# Nanobody mutations against an antibiotic biosynthesis monooxygenase: what each side chain does at the interface

The target is an antibiotic biosynthesis monooxygenase from Pseudomonadota, possibly a single domain of the full protein. The binder is a nanobody of 119 residues.

Target sequence: MNEAMEITTFQLAKGITMKGFIAANTDVDEWLKKQPGFILRCICKGRDGRIIDMLLWRSAREGQRAASSIMTELSESPVHAAIDRSTVDWSIRTLWHRIDGSMT

Starting nanobody: QVQLVESGGGLVQPGGSLRLSCAASGSVSSFAFVGWYRQAPGEQRESVASMSKAGVTFYADSVKGRFTISRDNAKNTVALQMNSLKPEDTAVYYCHALLFADGSSRNYWGQGTQVTVSS

Here is the predicted structure of the unmutated complex.
């Protein structure tokens, strides 16, 4: 019943810029908003140029279901061509601790 | 734990065809992605063709219409049919698999098979 963090790191495909990668995620973002258990997504770039893509889910099961279905449900997404899949490091783990900052 | 073994490389004339095969020790239907990369001398390794678990295929622009990736779950193999071969297709071709298991990913590579296209 614990929330889960999904972390994916990878290199962009040859010729893909960070702005191009973010644009290639428009359909993924809309799809994620409809997935059961989706809480938030943050994308940044590490010092070595690898993308760090972090998602938070209400449960690991929901995150794993979404990860396993994205290839079928978004098979035509431009995001797939933007990623060098040989460089992907993916994990999903249940949270042990979370605090949230004030929105006010 | 997953082993990938390529076969089917060789020397072929321009315009010819070759079929590469990759035998896997694990179930190919369980891989999140499986596919082929190639590397020519002095160049970076590049993606050639890949297939998702759901069977969706992806190709480099330079091989579209000439190469076809396929998967045989009963034989536990992945194949690359290469038609209309050009000298620029000369490279070592590697089978690659990406597996998601136990909340983590694993990358597996074969040893490579040489493809040489020359007149």
């Amino acid at each position: 019943m614990n929330e889960a963090m999904e972390i994916t790191t990878f290199q962009l495909a040859k010729g893909i810029t960070m702005k191009g990668f973010i644009a290639a995620n428009t359909d993924v973002d809309e799809w994620l908003k409809k997935q059961p258990g989706f809480i938030l997504r943050c994308i940044c770039k590490g010092r070595d140029g690898r993308i760090i893509d972090m998602l938070l889910w209400r449960s690991a099961r929901e995150g794993q279901r979404a990860a396993s279905s994205i290839m079928t449900e978004l098979s035509e997404s431009p995001v797939h061509a933007a990623i060098d899949r040989s460089t992907v490091d993916w994990s999903i783990r249940t949270l042990w601790h979370r605090i949230d900052g004030s929105m006010t | 734990q997953v082993q990938l073994v390529e076969s089917g490389g060789g020397l072929v004339q321009p315009g010819g065809s070759l079929r590469l095969s990759c035998a896997a020790s694990g179930s190919v239907s369980s891989f999140a992605f499986v596919g082929w990369y190639r590397q020519a001398p002095g160049e970076q390794r590049e993606s050639v063709a890949s297939m998702s678990k759901a069977g969706v295929t992806f190709y480099a622009d330079s091989v579209k219409g000439r190469f076809t990736i396929s998967r045989d779950n009963a034989k536990n193999t992945v194949a690359l049919q290469m038609n209309s071969l050009k000298p620029e297709d000369t490279a070592v071709y590697y089978c690659h698999a990406l597996l998601f298991a136990d909340g983590s990913s694993r990358n597996y590579w074969g040893q490579g098979t040489q493809v040489t296209v020359s007149s």

Both chains are numbered sequentially, so the nanobody numbers don't follow an antibody scheme.

The site combines a helical stretch of the target (Met71, Thr72, His80, Ala81, Arg85, Ser86) with a strand running from Asp89 to Arg93, plus loop residues such as Ser75, Glu76, Asp84 and Val88. In the starting nanobody, CDR1 and CDR2 cover the helical part: Phe33 packs against Met71 and Arg85, Ser50 hydrogen-bonds to Arg85, Val56 touches Ser75, and Phe58 sits on His80. CDR3 runs along the strand. Gly103 and Ser105 make backbone-to-backbone hydrogen bonds with Ile92 and Trp90, while Leu98 and Phe100 pack on Val88 and Trp90. Framework residues Tyr37 and Trp109 both pack on Ser86.

The structures and binding effects described here all come from computation; none of them was measured.

Each design below is compared with the parent sequence, meaning the best version up to that point.

## F58L

In silico, the F58L variant's affinity was on par with the parent sequence, so the parent stayed as it was. Phe58 is a CDR2 residue that packed on the target's His80. Leu58 kept that contact, and neighboring Val56 picked up one with Met71. Leucine is smaller and not aromatic, but it is still greasy, which was probably enough to cover the histidine.

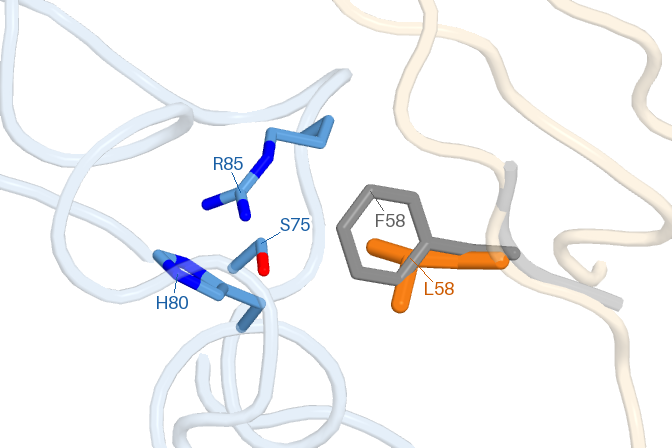
F58L, with the old side chain in gray, the new one in orange and target residues Ser75, His80 and Arg85 in blue. Dashes in these pictures mark polar contacts in a single prediction; some don't hold up in repeat predictions, and the text doesn't count them.

## S105G

Tried S105G; binding to the target drops steeply, per model, and the mutation was not kept. Ser105 sits in CDR3 beside the target's Trp90. It paired with Trp90 backbone to backbone, and its side chain also hydrogen-bonded to the Trp90 backbone and packed on that residue. Gly105 kept only the backbone pairing. The likely reason for the loss is that glycine has no side chain to supply the rest.

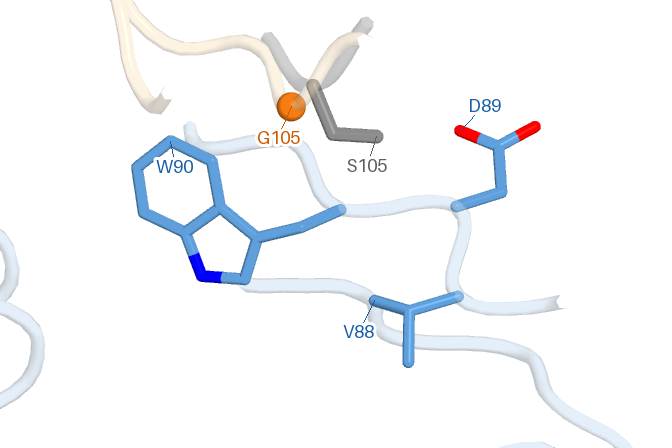
S105G, shown with target residues Val88, Asp89 and Trp90.

## V56E

In the event of V56E, affinity for the target will probably decrease, so the parent sequence went forward unchanged. Val56, in CDR2, packed on the target's Ser75. Glu56 lost that packing and put its negative charge close to Glu76 of the target. Repulsion between the two acids is a reasonable explanation.

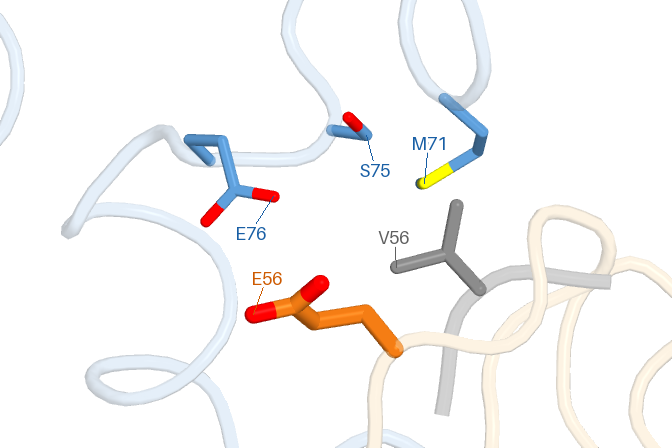
V56E, shown with target residues Met71, Ser75 and Glu76.

## L98Y

With L98Y, the binder likely ranks below the parent sequence, and the mutation was dropped. Leu98 is a CDR3 residue that packed on the target's Val88. Tyr98 still touched Val88 and added a contact with Arg85, so a simple contact list would have favored it. The contacts don't explain the loss. Tyrosine's extra bulk may fit poorly here, but that is only a guess.

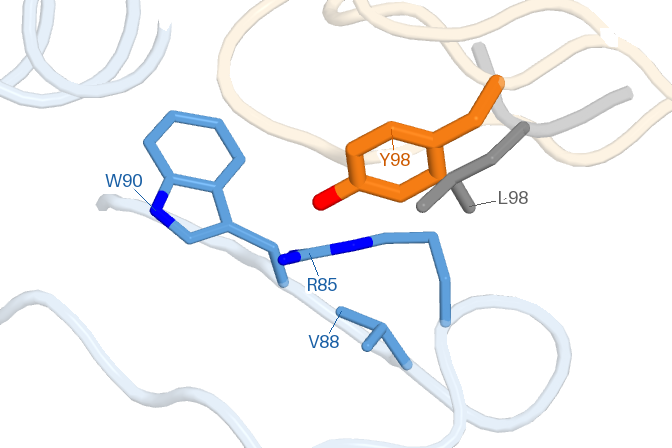
L98Y, shown with target residues Arg85, Val88 and Trp90.

## V56T

In silico, the V56T variant's affinity was level with the parent sequence, which remained the reference. Thr56 packed on the target's Ser75 just as Val56 had. Threonine is close to valine in size and carries no charge, so it probably avoids the clash of like charges suspected for glutamate at this CDR2 position.

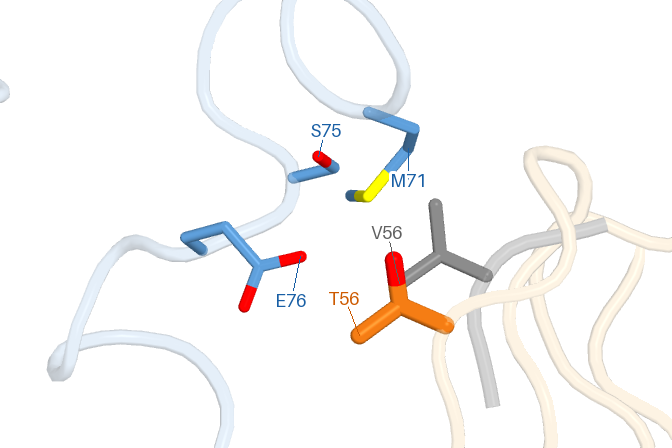
V56T, shown with target residues Met71, Ser75 and Glu76.

## S52Y

Tried S52Y; binding to the target drops, per model, and the parent sequence was retained. Ser52, in CDR2, had only a marginal contact with the target's Met71. Tyr52 looked much busier: it packed on Met71 and His80 and hydrogen-bonded to Arg85. Nothing in those contacts accounts for the decline. One possibility is that so large a side chain carries a cost that the contacts don't show.

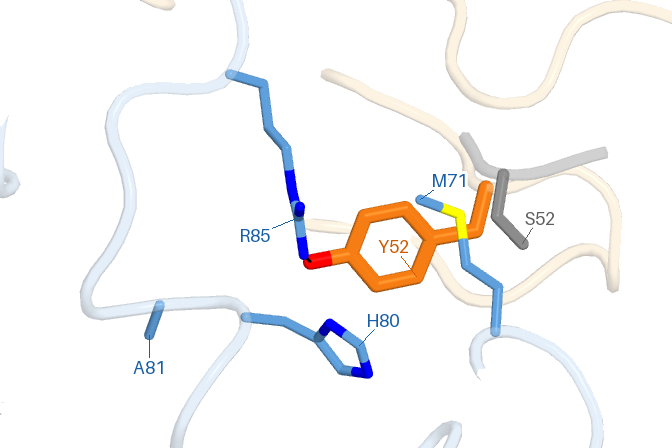
S52Y, shown with target residues Met71, His80, Ala81 and Arg85.

## A54S

In the event of A54S, affinity for the target will probably stay put, and the parent sequence was left alone. Ala54 lies in CDR2 and only grazed the target's Thr72. Ser54 was just as peripheral, grazing Met71 and Thr72, while Phe58 gained a contact with Met71. Serine is barely larger than alanine, so a small effect at the edge of the contact area is unsurprising.

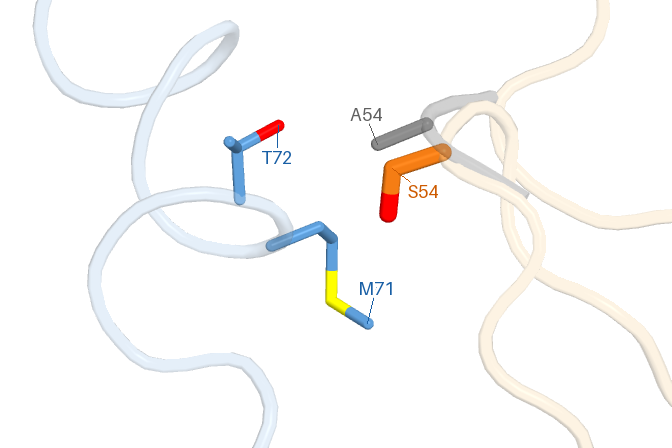
A54S, shown with target residues Met71 and Thr72.

## L98D

With L98D, the binder likely ranks far below the parent sequence, so this one was not carried forward. Leu98 had packed on the target's Val88. For Asp98 the model gave no placement that could be trusted, so its contacts can't be described. A charged, polar side chain is a poor substitute for leucine against a valine, which is the probable cause.

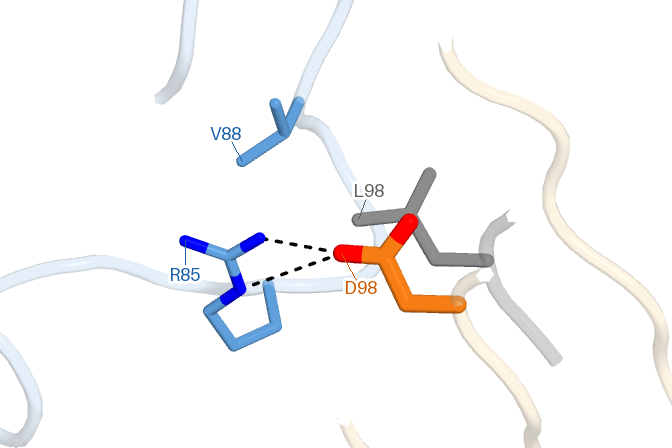
L98D, shown with target residues Arg85 and Val88.

## S105M

In silico, the S105M variant's affinity declined sharply relative to the parent sequence, which stayed in place. In the parent, the Ser105 side chain hydrogen-bonded to the backbone of the target's Trp90, alongside the backbone pairing and some packing. The modelled position of Met105 was too uncertain to interpret. Methionine is longer than serine and has no hydroxyl, so it probably could not replace that side-chain bond.

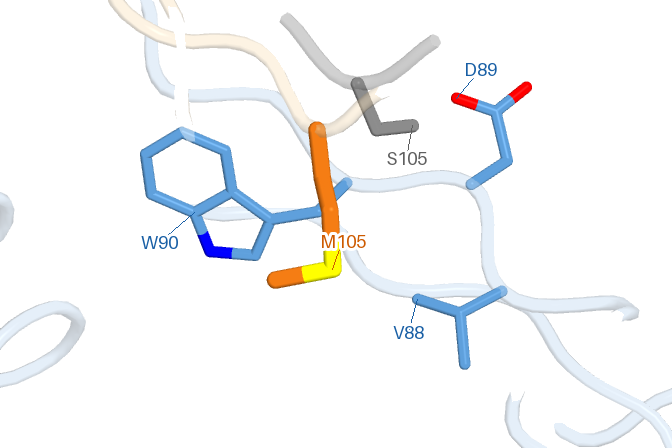
S105M, shown with target residues Val88, Asp89 and Trp90.

## S105A

Tried S105A; binding to the target drops a long way, per model, and serine was kept. This is the most informative of the substitutions at 105. Ala105 held on to the backbone pairing with the target's Trp90, still packed on Trp90, and added Asp89. Val56 also gained a contact with Glu76. What went missing was the side-chain hydrogen bond to the Trp90 backbone, so the serine hydroxyl probably matters a great deal.

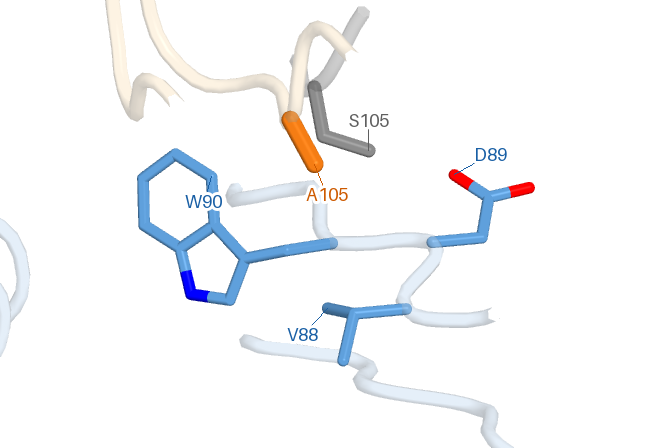
S105A, shown with target residues Val88, Asp89 and Trp90.

## G103F

In the event of G103F, affinity for the target will probably stay put, so the parent sequence was not updated. Gly103, in CDR3, used its backbone to hydrogen-bond with the target's Ile92 and Arg93. Phe103 preserved both bonds and laid a new aromatic side chain against Ala60, Gln64 and Ile92, while Phe100 gained Val88. Despite all that added contact, no gain was predicted, and the contacts don't say why.

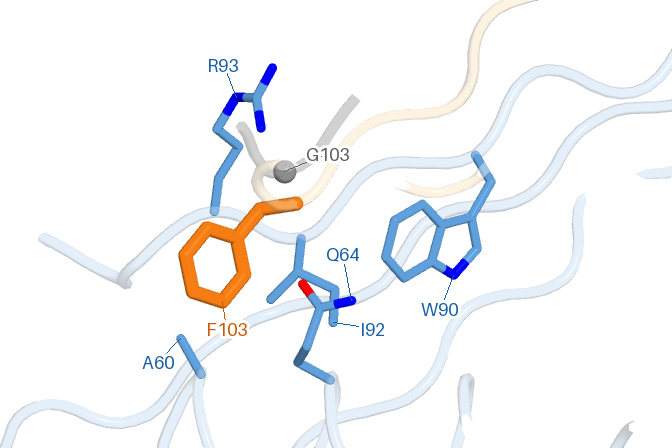
G103F, shown with target residues Ala60, Gln64, Trp90, Ile92 and Arg93.

## F33I

With F33I, the binder likely ranks far below the parent sequence, and Phe33 was kept. This CDR1 residue packed on the target's Met71 and Arg85, and Ile33 was modelled touching the same pair. The contact list therefore doesn't register the difference. Isoleucine is greasy but lacks an aromatic ring, so the ring may be what this position needs.

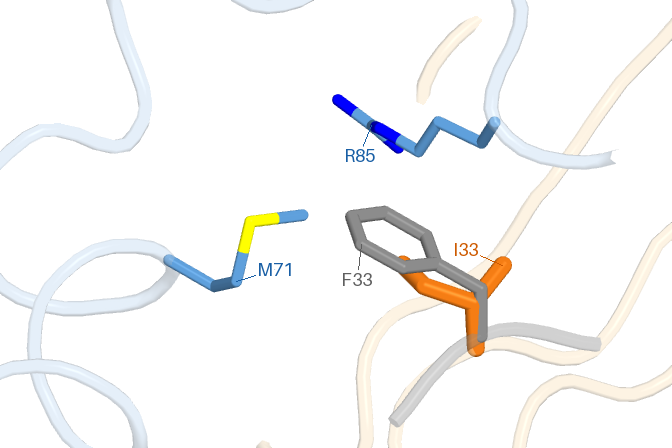
F33I, shown with target residues Met71 and Arg85.

## F33W

In silico, the F33W variant's affinity improved over the parent sequence, and Trp33 was carried forward into every later design. Trp33 kept the contacts that Phe33 had made with the target's Met71 and Arg85 and extended to His80. A larger aromatic surface is the likely benefit, which agrees with the poor showing of isoleucine at the same position.

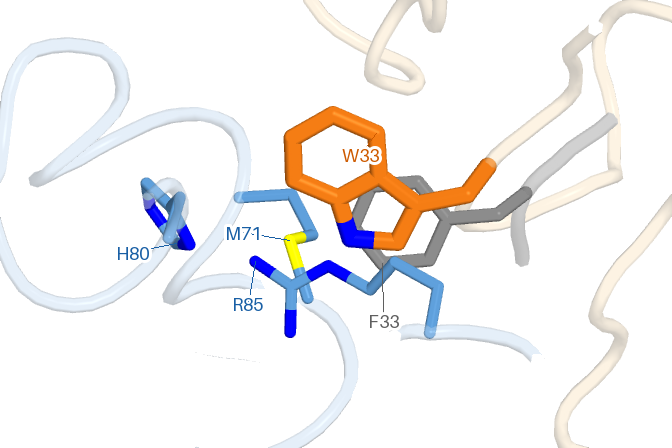
F33W, shown with target residues Met71, His80 and Arg85.

## S104R

Tried S104R; binding to the target holds steady, per model, and the parent sequence, now with Trp33, was unchanged. Ser104, in CDR3, hydrogen-bonded to the target's Arg93. Arg104 lost that bond and brought a second positive charge close to Arg93, and Gly103's backbone bond to Arg93 disappeared as well. A penalty would have been easy to expect. That none was predicted suggests these Arg93 contacts contribute little, or that something not visible in the contacts compensates.

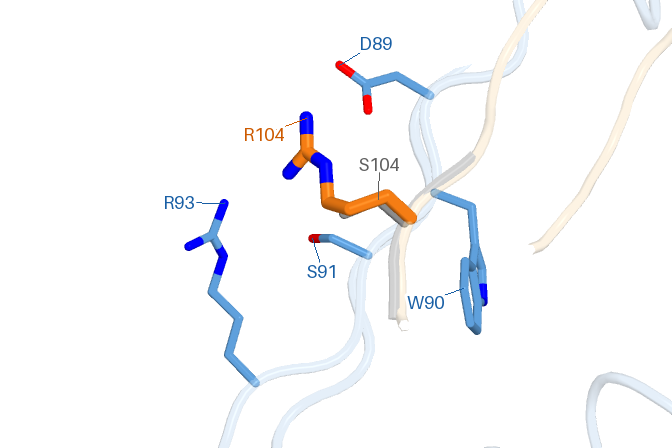
S104R, shown with target residues Asp89, Trp90, Ser91 and Arg93.

## F58K

In the event of F58K, affinity for the target will probably decrease, and by a wide margin, so Phe58 stayed. In this parent, Phe58 packed on both His80 and Ala81 of the target. Lys58 had only glancing contacts with Ser75, Ser77, His80 and Arg85. Swapping a greasy side chain for a positive one near Arg85 probably costs packing and adds repulsion.

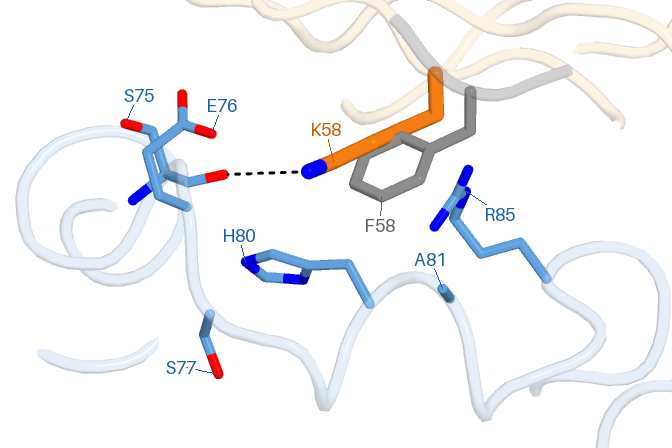
F58K, shown with target residues Ser75, Glu76, Ser77, His80, Ala81 and Arg85.

## F100M

With F100M, the binder likely ranks above the parent sequence, and Met100 joined Trp33 in the new parent. Phe100, in CDR3, packed on the target's Trp90, and Met100 packed on the same residue. The contacts don't reveal where the improvement comes from. Methionine is greasy and more flexible than phenylalanine, so it may settle against the tryptophan more easily.

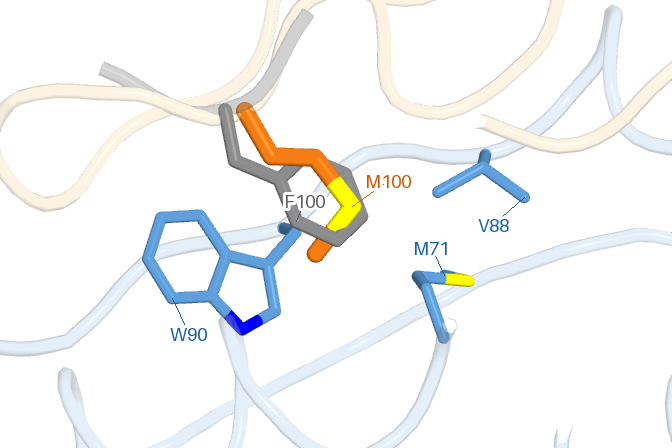
F100M, shown with target residues Met71, Val88 and Trp90.

## F58L, with Trp33 and Met100 in place

In silico, the F58L variant's affinity was again on par with the parent sequence, and Phe58 was retained. Leu58 packed on the target's His80 and Ala81, exactly as Phe58 did in this background. Both side chains are hydrophobic, which is probably the property that counts here, whereas lysine lacks it.

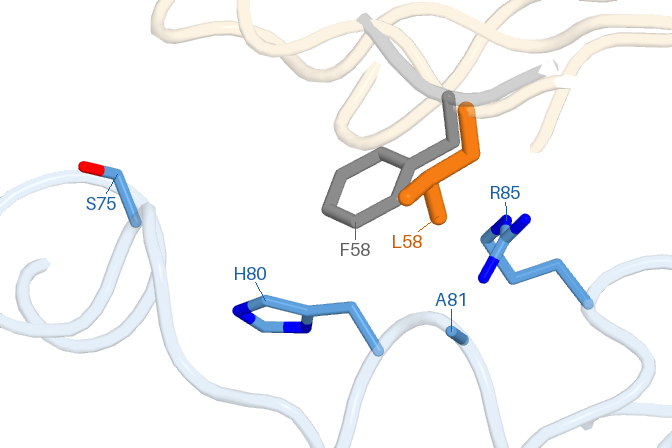
F58L in the parent carrying Trp33 and Met100, shown with target residues Ser75, His80, Ala81 and Arg85.

## K53I

Tried K53I; binding to the target rises, per model, and Ile53 was added to the parent sequence. Lys53, in CDR2, had no steady contact with the target. Ile53 packed on Met71. Replacing an idle charged side chain with a greasy one beside a methionine probably buys useful hydrophobic contact.

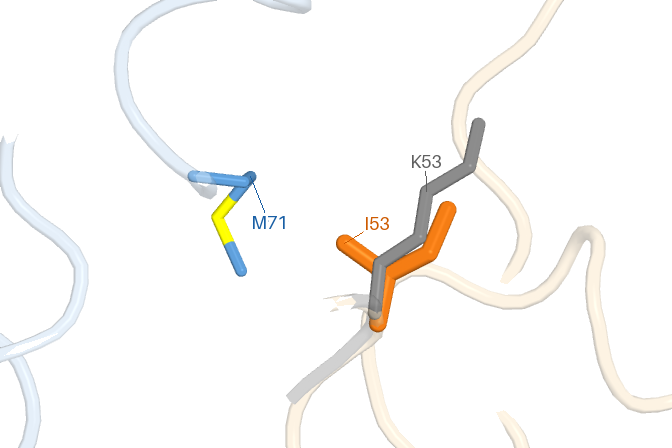
K53I, shown with target residue Met71.

## F58L, with Ile53 added

In the event of F58L in this background, affinity for the target will probably stay put, so the parent sequence stood. Leu58 once more reproduced Phe58's packing on the target's His80 and Ala81. The new Ile53 didn't change the picture: leucine still looks like an equivalent choice, not an upgrade.

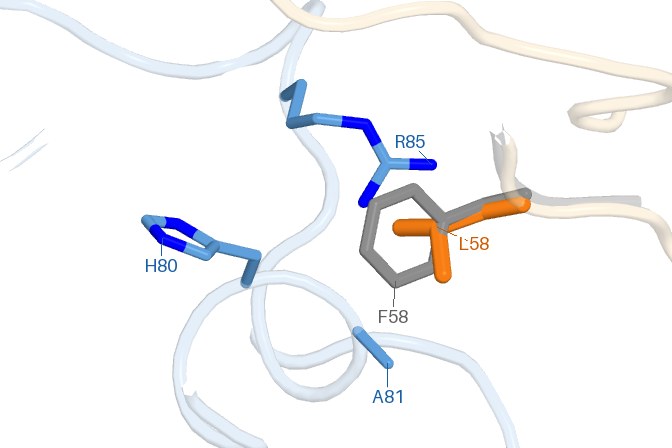
F58L in the parent carrying Trp33, Met100 and Ile53, shown with target residues His80, Ala81 and Arg85.

## The best design

The best design overall carries F33W, F100M and K53I, and is predicted to bind far better than the starting nanobody.

Final nanobody: QVQLVESGGGLVQPGGSLRLSCAASGSVSSFAWVGWYRQAPGEQRESVASMSIAGVTFYADSVKGRFTISRDNAKNTVALQMNSLKPEDTAVYYCHALLMADGSSRNYWGQGTQVTVSS

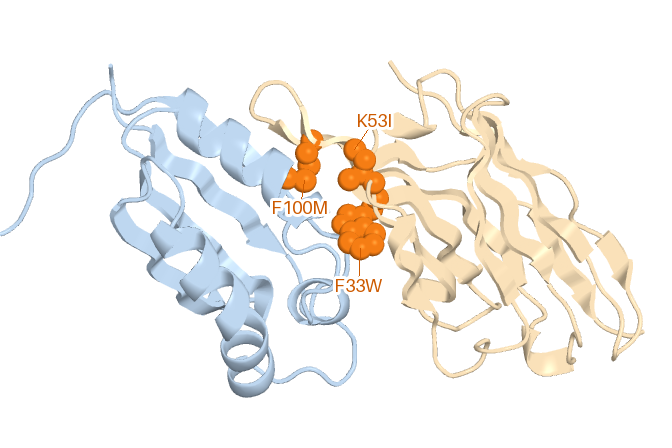
The whole final complex, with the target in pale blue, the binder in pale orange and the side chains that differ from the start as orange spheres.

## What this target wants from a binder

The predictions favor a greasy, partly aromatic surface over the target's helical part. Position 33 does best with a large aromatic: tryptophan beat phenylalanine, and isoleucine fell far behind. Position 53 favors isoleucine over lysine, next to Met71. Position 58 accepts phenylalanine or leucine equally but not lysine. Position 56 tolerates valine or threonine, while glutamate, close to Glu76, is best avoided.

Along the strand, Ser105 is the residue to protect. Glycine, alanine and methionine were all predicted to be far worse, and the glycine and alanine models kept the backbone pairing with Trp90 while losing the side-chain bond. Position 98 favors leucine against Val88, with tyrosine worse and aspartate far worse. Position 100 favors methionine over phenylalanine against Trp90, for reasons the contacts leave open. Positions 103 and 104 look permissive, though only one substitution was tried at each.

Finally, more contact is not the same as better predicted binding. S52Y and L98Y both gained contacts and fell, and G103F gained several and went nowhere. The predictions favor matching the chemistry of each spot over simply filling space.